User: Which surface does my nanobody cover on this Burkholderia transcriptional regulator?

Target: MDLRTYLDAERGRLVKLASAISAHASDISAWANKKRPVPVPFGWPIERATSGSVTRIDLFPHDVIRDVWPELAQQKEIA

Starting nanobody: QVQLQESGGGLVQAGGSLRLSCAVSGSILYINLMGWYRQAPGKQREFVASITSRGRIDYRDSVKGRFTISRDNAKNTVYLQMNSLKPEDTAVYYCNAYQAYGGAGGISYLYWGQGTQVTVSS

Backbone model:
């Protein structure tokens, strides 16, 4: 699911995610509202902290996935 | 085996500049993502800047316009040019490198350097 949908599904998720990935809540809100892109290094921390609910594929365009995580681009094509 | 070594740290007055370098040594493999992080005493390590092999750059908001990350793929080296330094930039700076399908057994690795101290006095 996208980041905005994840945060809206339950009260307090924004604060919990901010603590878990060592980011400011205002930055996470800006990423979720697509005002600024998610920095690439936060991809895996967000996926891990959300237990896979928000994946790196949900967070980044395909060209970033191919550049940084080619194993994920291959898995998507095979599946 | 891959090793990262930071250099260029030191003591500088506020408003000054430093240039950090992080050299990757060992098995020469494709490095998908390199970045800089920092940790001040009593604080959690925080993201500073990152650059992908195709040149996508991301910065922490508080350093935008003051810090510049760059990468020399031929030398497997990443740089952090730090201008207009402030006392709050005082920290140990770490570089890291993410390598997909690298290393023995074709698995992905995340490597960290040992860190370099940056101290900004007023």
């Amino acid at each position: 699911m996208d980041l905005r949908t994840y945060l809206d599904a339950e009260r307090g998720r924004l604060v919990k995610l901010a603590s878990a990935i060592s980011a400011h809540a205002s930055d996470i809100s800006a990423w979720a509202n697509k005002k600024r892109p998610v920095p690439v290094p936060f991809g895996w921390p967000i996926e891990r902290a959300t237990s896979g609910s928000v994946t790196r594929i949900d967070l980044f365009p395909h060209d970033v996935i191919r550049d940084v995580w080619p194993e994920l681009a291959q898995q998507k094509e095979i599946a | 085996q891959v090793q990262l070594q930071e250099s260029g740290g030191g003591l500088v007055q506020a408003g000054g500049s430093l240039r950090l370098s992080c050299a990757v040594s060992g098995s020469i493999l494709y490095i998908n993502l390199m970045g800089w992080y920092r940790q001040a005493p009593g604080k959690q390590r925080e993201f500073v800047a990152s650059i992908t092999s195709r040149g996508r750059i991301d910065y922490r908001d508080s350093v935008k316009g003051r810090f510049t990350i760059s990468r020399d793929n031929a030398k497997n080296t990443v740089y952090l040019q730090m201008n207009s330094l402030k006392p709050e930039d005082t920290a140990v700076y770490y570089c890291n490198a993410y390598q997909a399908y690298g290393g023995a057994g074709g698995i992905s690795y995340l490597y960290w350097g040992q860190g370099t101290q940056v101290t900004v006095s007023s």

Expert: It covers a largely nonpolar patch, target Pro39 to Phe42 and Val64 to Glu71, including the acidic Asp67. Structures and binding effects here are all computed, with nothing made or measured. Numbering runs sequentially along each chain, without an antibody scheme.

User: Binder Thr52, in CDR2, hydrogen-bonds to target Asp67 and touches Val68. How does p.Thr52Ser change affinity?

Expert: It probably lowers it sharply. No reliable binding pose emerges. Serine keeps the hydroxyl, so threonine's methyl group likely matters for packing or for orienting that bond.

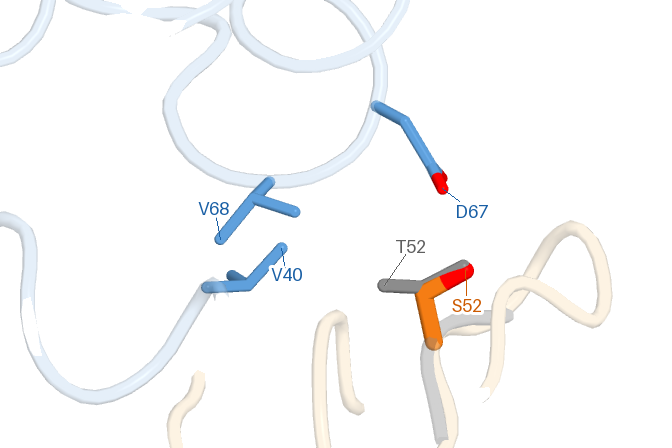
The p.Thr52Ser edit on the parent pose, with the old side chain gray, the new orange, and target Val40, Asp67 and Val68 blue. In every panel, a dashed line is a polar contact in that particular model; some don't hold up in repeat predictions, and the text doesn't count them.

User: Binder Leu33, in CDR1, touches target Val40, Pro41 and Val68. In CDR2, Arg54 contacts target Asp67, and Arg56 meets target Val38, Val40 and Val64. Does the p.Leu33Asn + p.Arg54His + p.Arg56Glu mutant lose affinity?

Expert: Yes, a large loss is predicted, with no dependable pose. Lost nonpolar packing and a reversed charge could both contribute.

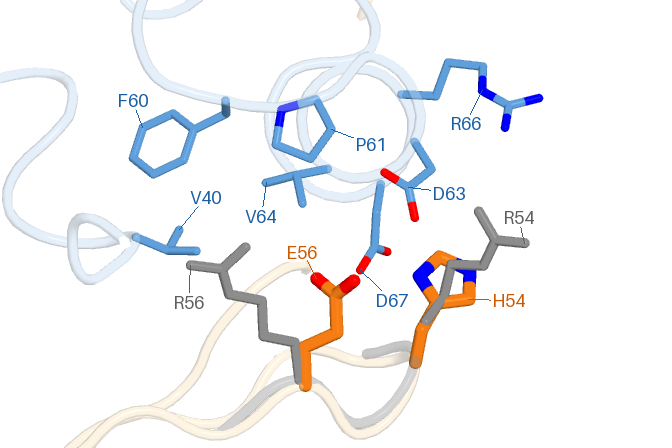
Edits p.Arg56Glu and p.Arg54His on the parent pose, near target Val40, Val64 and Asp67.

User: In the binder's CDR3, Tyr98 contacts target Val68, Trp69 and Glu71, while Ser108 grazes that glutamate. What happens with p.Leu33Tyr + p.Tyr98Leu + p.Ser108Lys?

Expert: Predicted binding decreases greatly, and the complex is uncertain. Tyrosine may crowd the leucine's site, though the edits cannot be separated.

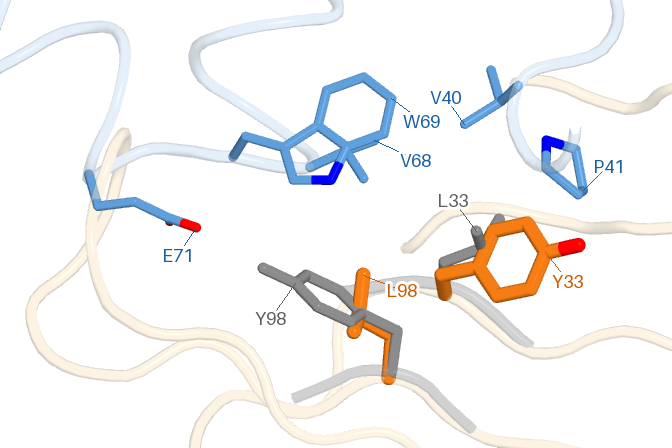
Edits p.Leu33Tyr and p.Tyr98Leu on the parent pose, near target Pro41, Val68 and Trp69.

User: Binder Tyr101, in CDR3, lies against target Pro70 and Glu71, bonding to the latter's backbone. How does p.Thr52Trp + p.Arg56Met + p.Tyr101Leu change affinity?

Expert: It probably falls steeply. The mutant has no convincing placement, perhaps because several hydrogen bonds are lost and tryptophan needs much more room than threonine.

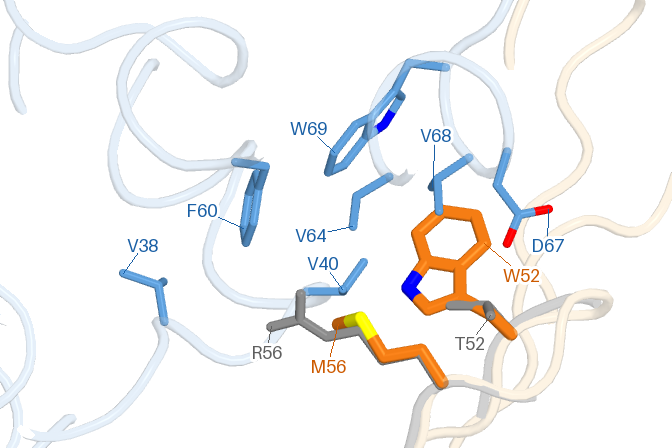
Edits p.Arg56Met and p.Thr52Trp on the parent pose, near target Val40, Val64 and Asp67.

User: Binder Arg54 rests on target Asp67 and bonds to it through its own backbone, but sits near the like charge of target Arg66. Does p.Arg54Asn lose affinity?

Expert: Yes, modelled affinity drops heavily, leaving no trustworthy pose. Arginine's contact with the aspartate may outweigh the nearby repulsion.

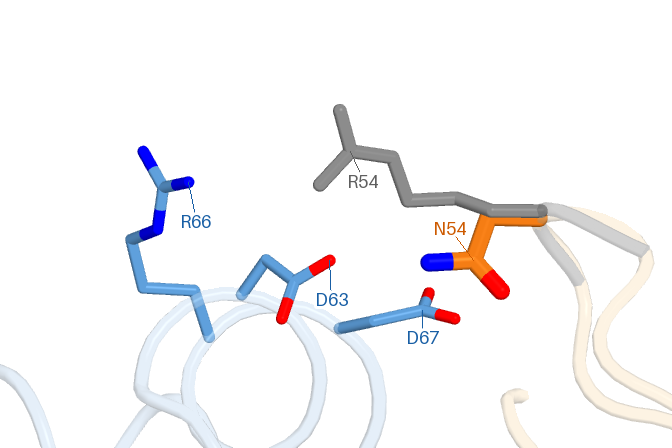
The p.Arg54Asn edit on the parent pose, beside target Asp63, Arg66 and Asp67.

User: Binder Asp58, in CDR2, touches target Pro39 and hydrogen-bonds to the Val40 backbone. What happens with p.Asp58Thr?

Expert: Binding is expected to decrease greatly. No clear pose appears, and branched, neutral threonine may be unable to reproduce the carboxylate's bond.

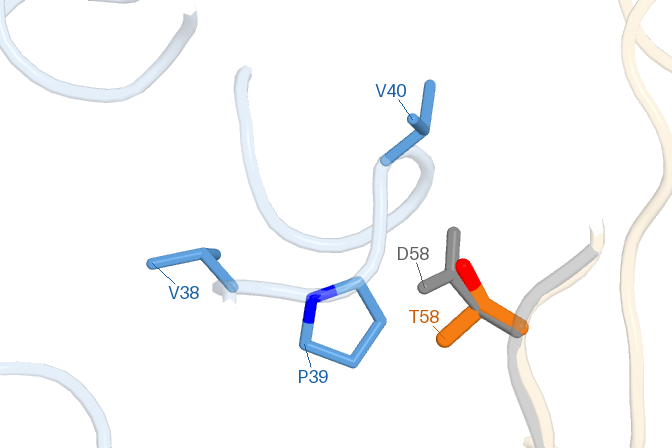
The p.Asp58Thr edit on the parent pose, beside target Pro39 and Val40.

User: Binder Tyr98 presses against target Val68 and Trp69 and hydrogen-bonds to Glu71. How does p.Tyr98Phe change affinity?

Expert: It probably raises it, and this mutant becomes the parent sequence. The ring keeps its packing without the hydrogen bond, and binder Thr52 gains contact with target Val40. The hydroxyl may not repay the cost of shedding its water.

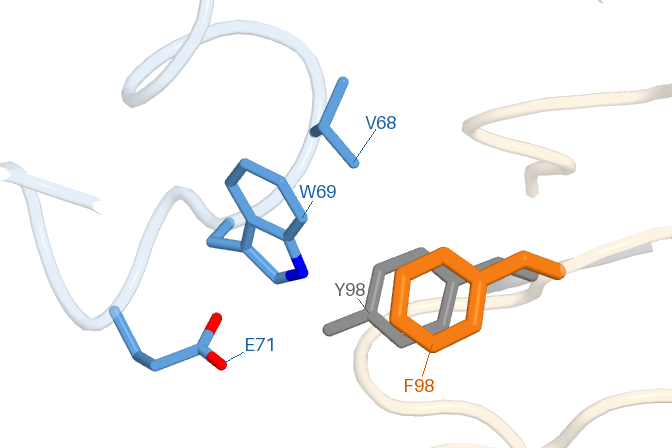
The p.Tyr98Phe edit beside target Val68, Trp69 and Glu71.

User: Binder Leu33 now touches target Val40 and Pro41. Does p.Leu33Asp lose affinity?

Expert: Yes, the predicted loss is large. The pose is unresolved, plausibly because burying a charge against nonpolar side chains is costly.

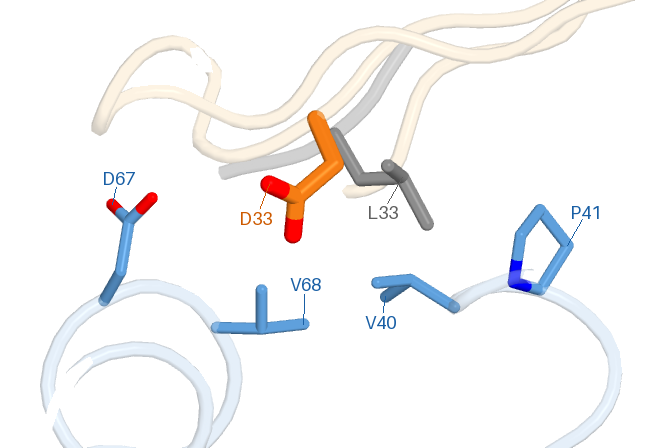
The p.Leu33Asp edit on the parent pose, facing target Val40 and Pro41.

User: Binder Ala100 and Tyr101 both lean on target Pro70. What happens with p.Leu33Ser + p.Ala100Ile + p.Tyr101Phe?

Expert: Computed binding decreases sharply, without a credible pose. Small, polar serine probably forfeits leucine's packing, although the CDR3 edits may share the blame.

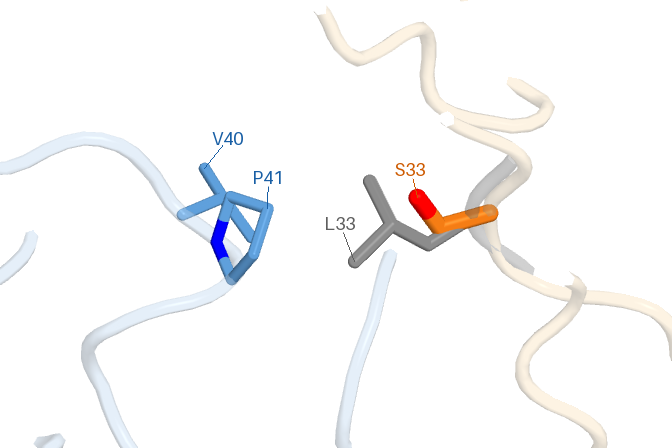
The p.Leu33Ser edit on the parent pose, facing target Val40 and Pro41.

User: Binder Tyr30, in CDR1, grazes target Asp67, to which binder Ser53, in CDR2, hydrogen-bonds. Binder Tyr101 still touches target Pro70. How does p.Tyr30Asn + p.Ser53Arg + p.Tyr101Pro change affinity?

Expert: It probably raises it greatly, and all three edits enter the parent sequence. Asn30 makes no lasting contact, Arg53 bonds to the backbone of target Asp67, and Pro101 rests on target Glu71. Arginine may suit the acidic surroundings and proline may stiffen CDR3, but no edit can be credited alone.

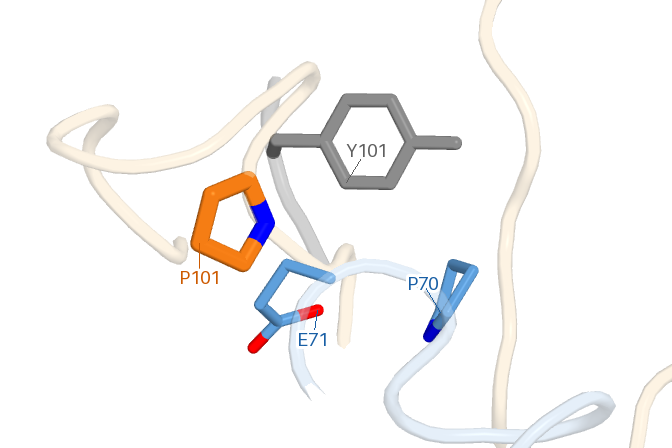
The p.Tyr101Pro edit beside target Pro70 and Glu71.

User: Binder Leu33 still covers target Val40 and Pro41. Does p.Leu33Arg lose affinity?

Expert: Yes, a severe loss is predicted, with no reliable pose. Both charges fare badly here, suggesting that the site needs a nonpolar partner.

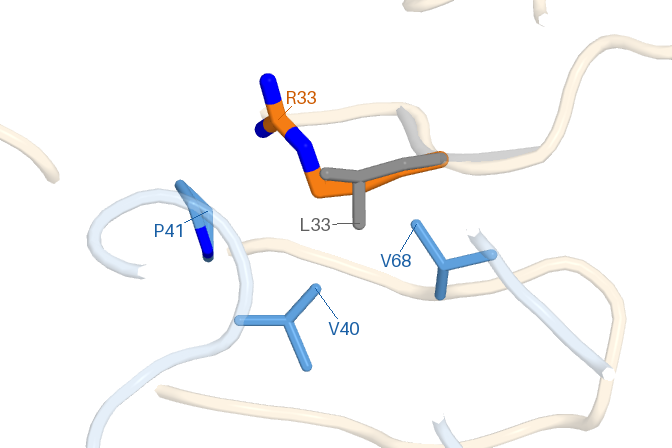
The p.Leu33Arg edit on the parent pose, near target Val40, Pro41 and Val68.

User: Binder Met34, in CDR1, has no consistent contact with the target. What happens with p.Met34Val?

Expert: Predicted binding increases, and the edit joins the parent sequence. Valine also stays off the target, so contacts do not explain the gain.

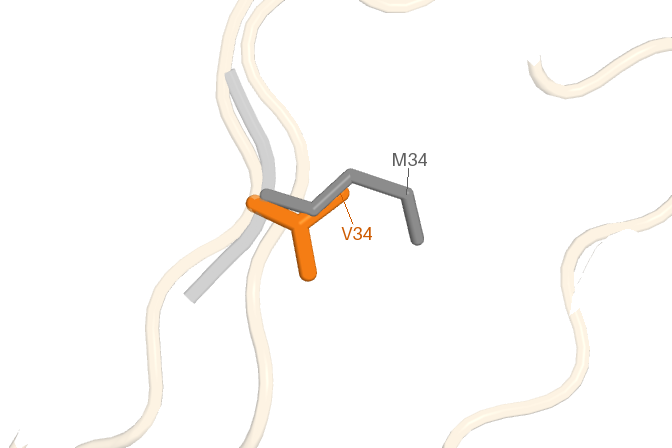
The p.Met34Val edit, with no target residue close enough to draw.

User: Binder Phe98 sits against target Val68 and Trp69. How does p.Phe98Ser change affinity?

Expert: It probably lowers it greatly. Serine makes no lasting contact, and binder Ala100 and Pro101 lose their packing too. Binder Asn32 shifts its bond from the backbone of target Asp67 to that of Val68. The ring seems to anchor CDR3.

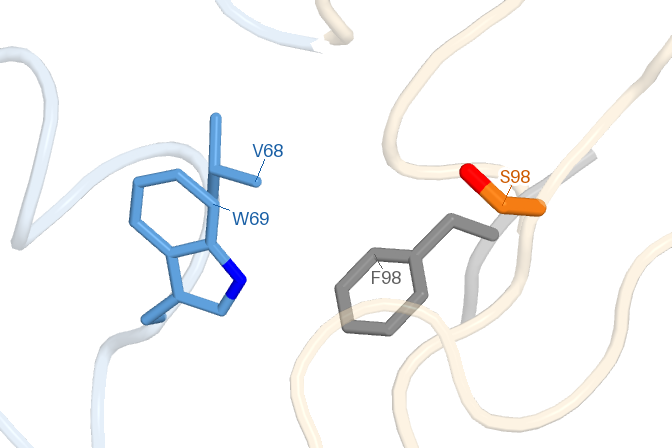
The p.Phe98Ser edit beside target Val68 and Trp69.

User: Binder Arg56 bonds to the backbone of target Val38 and lies across Val40 and Val64. Does p.Arg56Gln lose affinity?

Expert: Yes, modelled affinity falls a long way. Glutamine only brushes target Val40 and Val64. Binder Asn32 also loses its packing against target Val68, as does binder Thr52 against target Val40. Arginine's reach likely helps seat both loops.

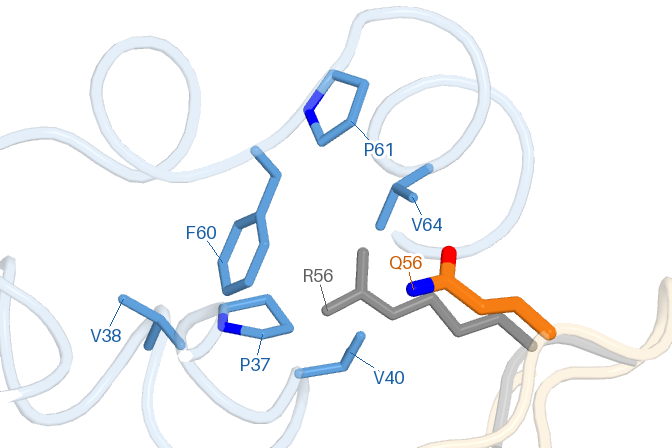
The p.Arg56Gln edit near target Val38, Val40 and Val64.

User: Binder Asn32, Thr52 and Arg53 all hydrogen-bond to target Asp67, and the first two touch target Val68. What happens with p.Asn32Tyr + p.Thr52Tyr + p.Arg53Tyr?

Expert: Binding is expected to decrease steeply, and the placement is doubtful. Three bulky rings probably cannot preserve this close network of bonds.

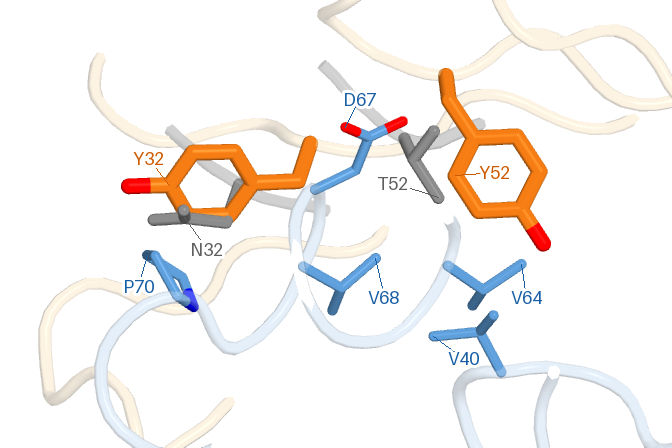
Edits p.Thr52Tyr and p.Asn32Tyr near target Val40, Asp67 and Val68.

User: Binder Thr52 and Arg56 share target Val40, while binder Ala100 touches target Pro70. How does p.Thr52Arg + p.Arg56Glu + p.Ala100Leu change affinity?

Expert: It probably lowers it sharply, leaving no dependable pose. Milder edits at binder positions 52 and 56 already fare poorly alone, so this says little about position 100.

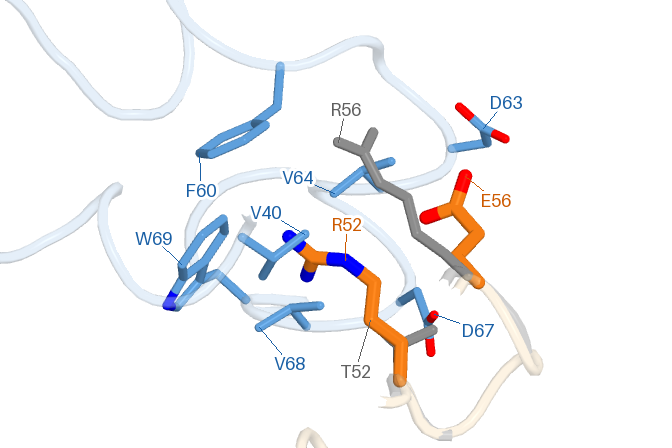
Edits p.Thr52Arg and p.Arg56Glu on the parent pose, near target Val40, Val64 and Asp67.

User: Binder Asn32, in CDR1, bonds to the backbone of target Asp67 and touches Val68. Does p.Asn32Ala lose affinity?

Expert: Yes, the computed loss is large. The pose becomes uncertain, likely because alanine's side chain cannot supply that hydrogen bond.

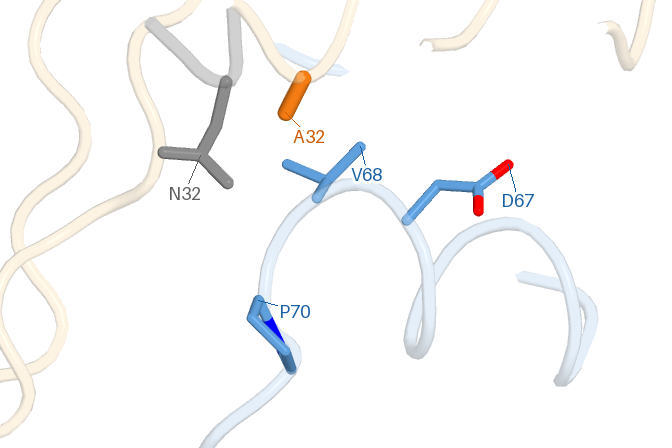
The p.Asn32Ala edit beside target Asp67, Val68 and Pro70.

User: Binder Asp58 still meets target Pro39 and the Val40 backbone. What happens with p.Asp58Glu?

Expert: Predicted binding decreases greatly, with no convincing pose. The charge is unchanged, so the extra methylene probably pushes the carboxylate out of position.

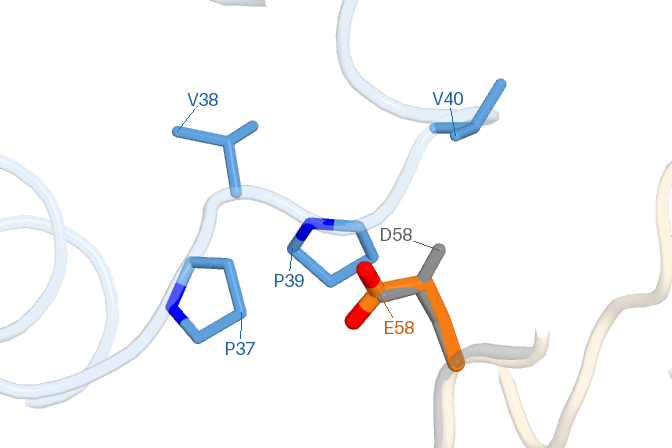
The p.Asp58Glu edit on the parent pose, beside target Pro39 and Val40.

User: Which design is best overall?

Expert: The one carrying p.Tyr30Asn + p.Met34Val + p.Ser53Arg + p.Tyr98Phe + p.Tyr101Pro. It is predicted to bind far better than the starting nanobody, with a confidently modelled interface.

Its sequence is: QVQLQESGGGLVQAGGSLRLSCAVSGSILNINLVGWYRQAPGKQREFVASITRRGRIDYRDSVKGRFTISRDNAKNTVYLQMNSLKPEDTAVYYCNAFQAPGGAGGISYLYWGQGTQVTVSS

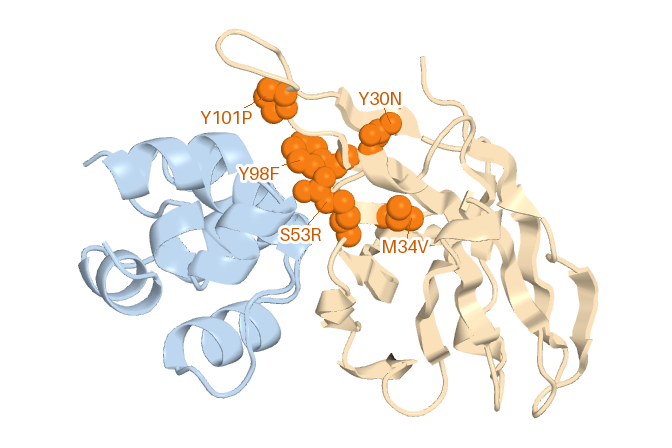
The whole final complex, with the target pale blue, the binder pale orange, and side chains that differ from the start as orange spheres.

User: What does this target want from a binder?

Expert: The predictions favor nonpolar cover for its valines and prolines: binder Leu33 on target Val40 and Pro41, and binder Phe98 on target Val68 and Trp69. Framework Phe47 also covers target Pro39, Pro41 and Phe42, though no edit probes it.

They also favor precisely fitted polar side chains. Binder Asn32, Thr52 and Arg54 surround target Asp67, while the long Arg56 and short Asp58 reach the target backbone at Val38 and Val40. Binder Asn30, Arg53 and Pro101 are favored as a set, and Val34 helps without steady contact.

The predictions argue against charge at binder position 33, losing the ring at 98, or shortening the side chains at 32, 54 or 56. Even conservative swaps, serine at 52 or glutamate at 58, are best avoided.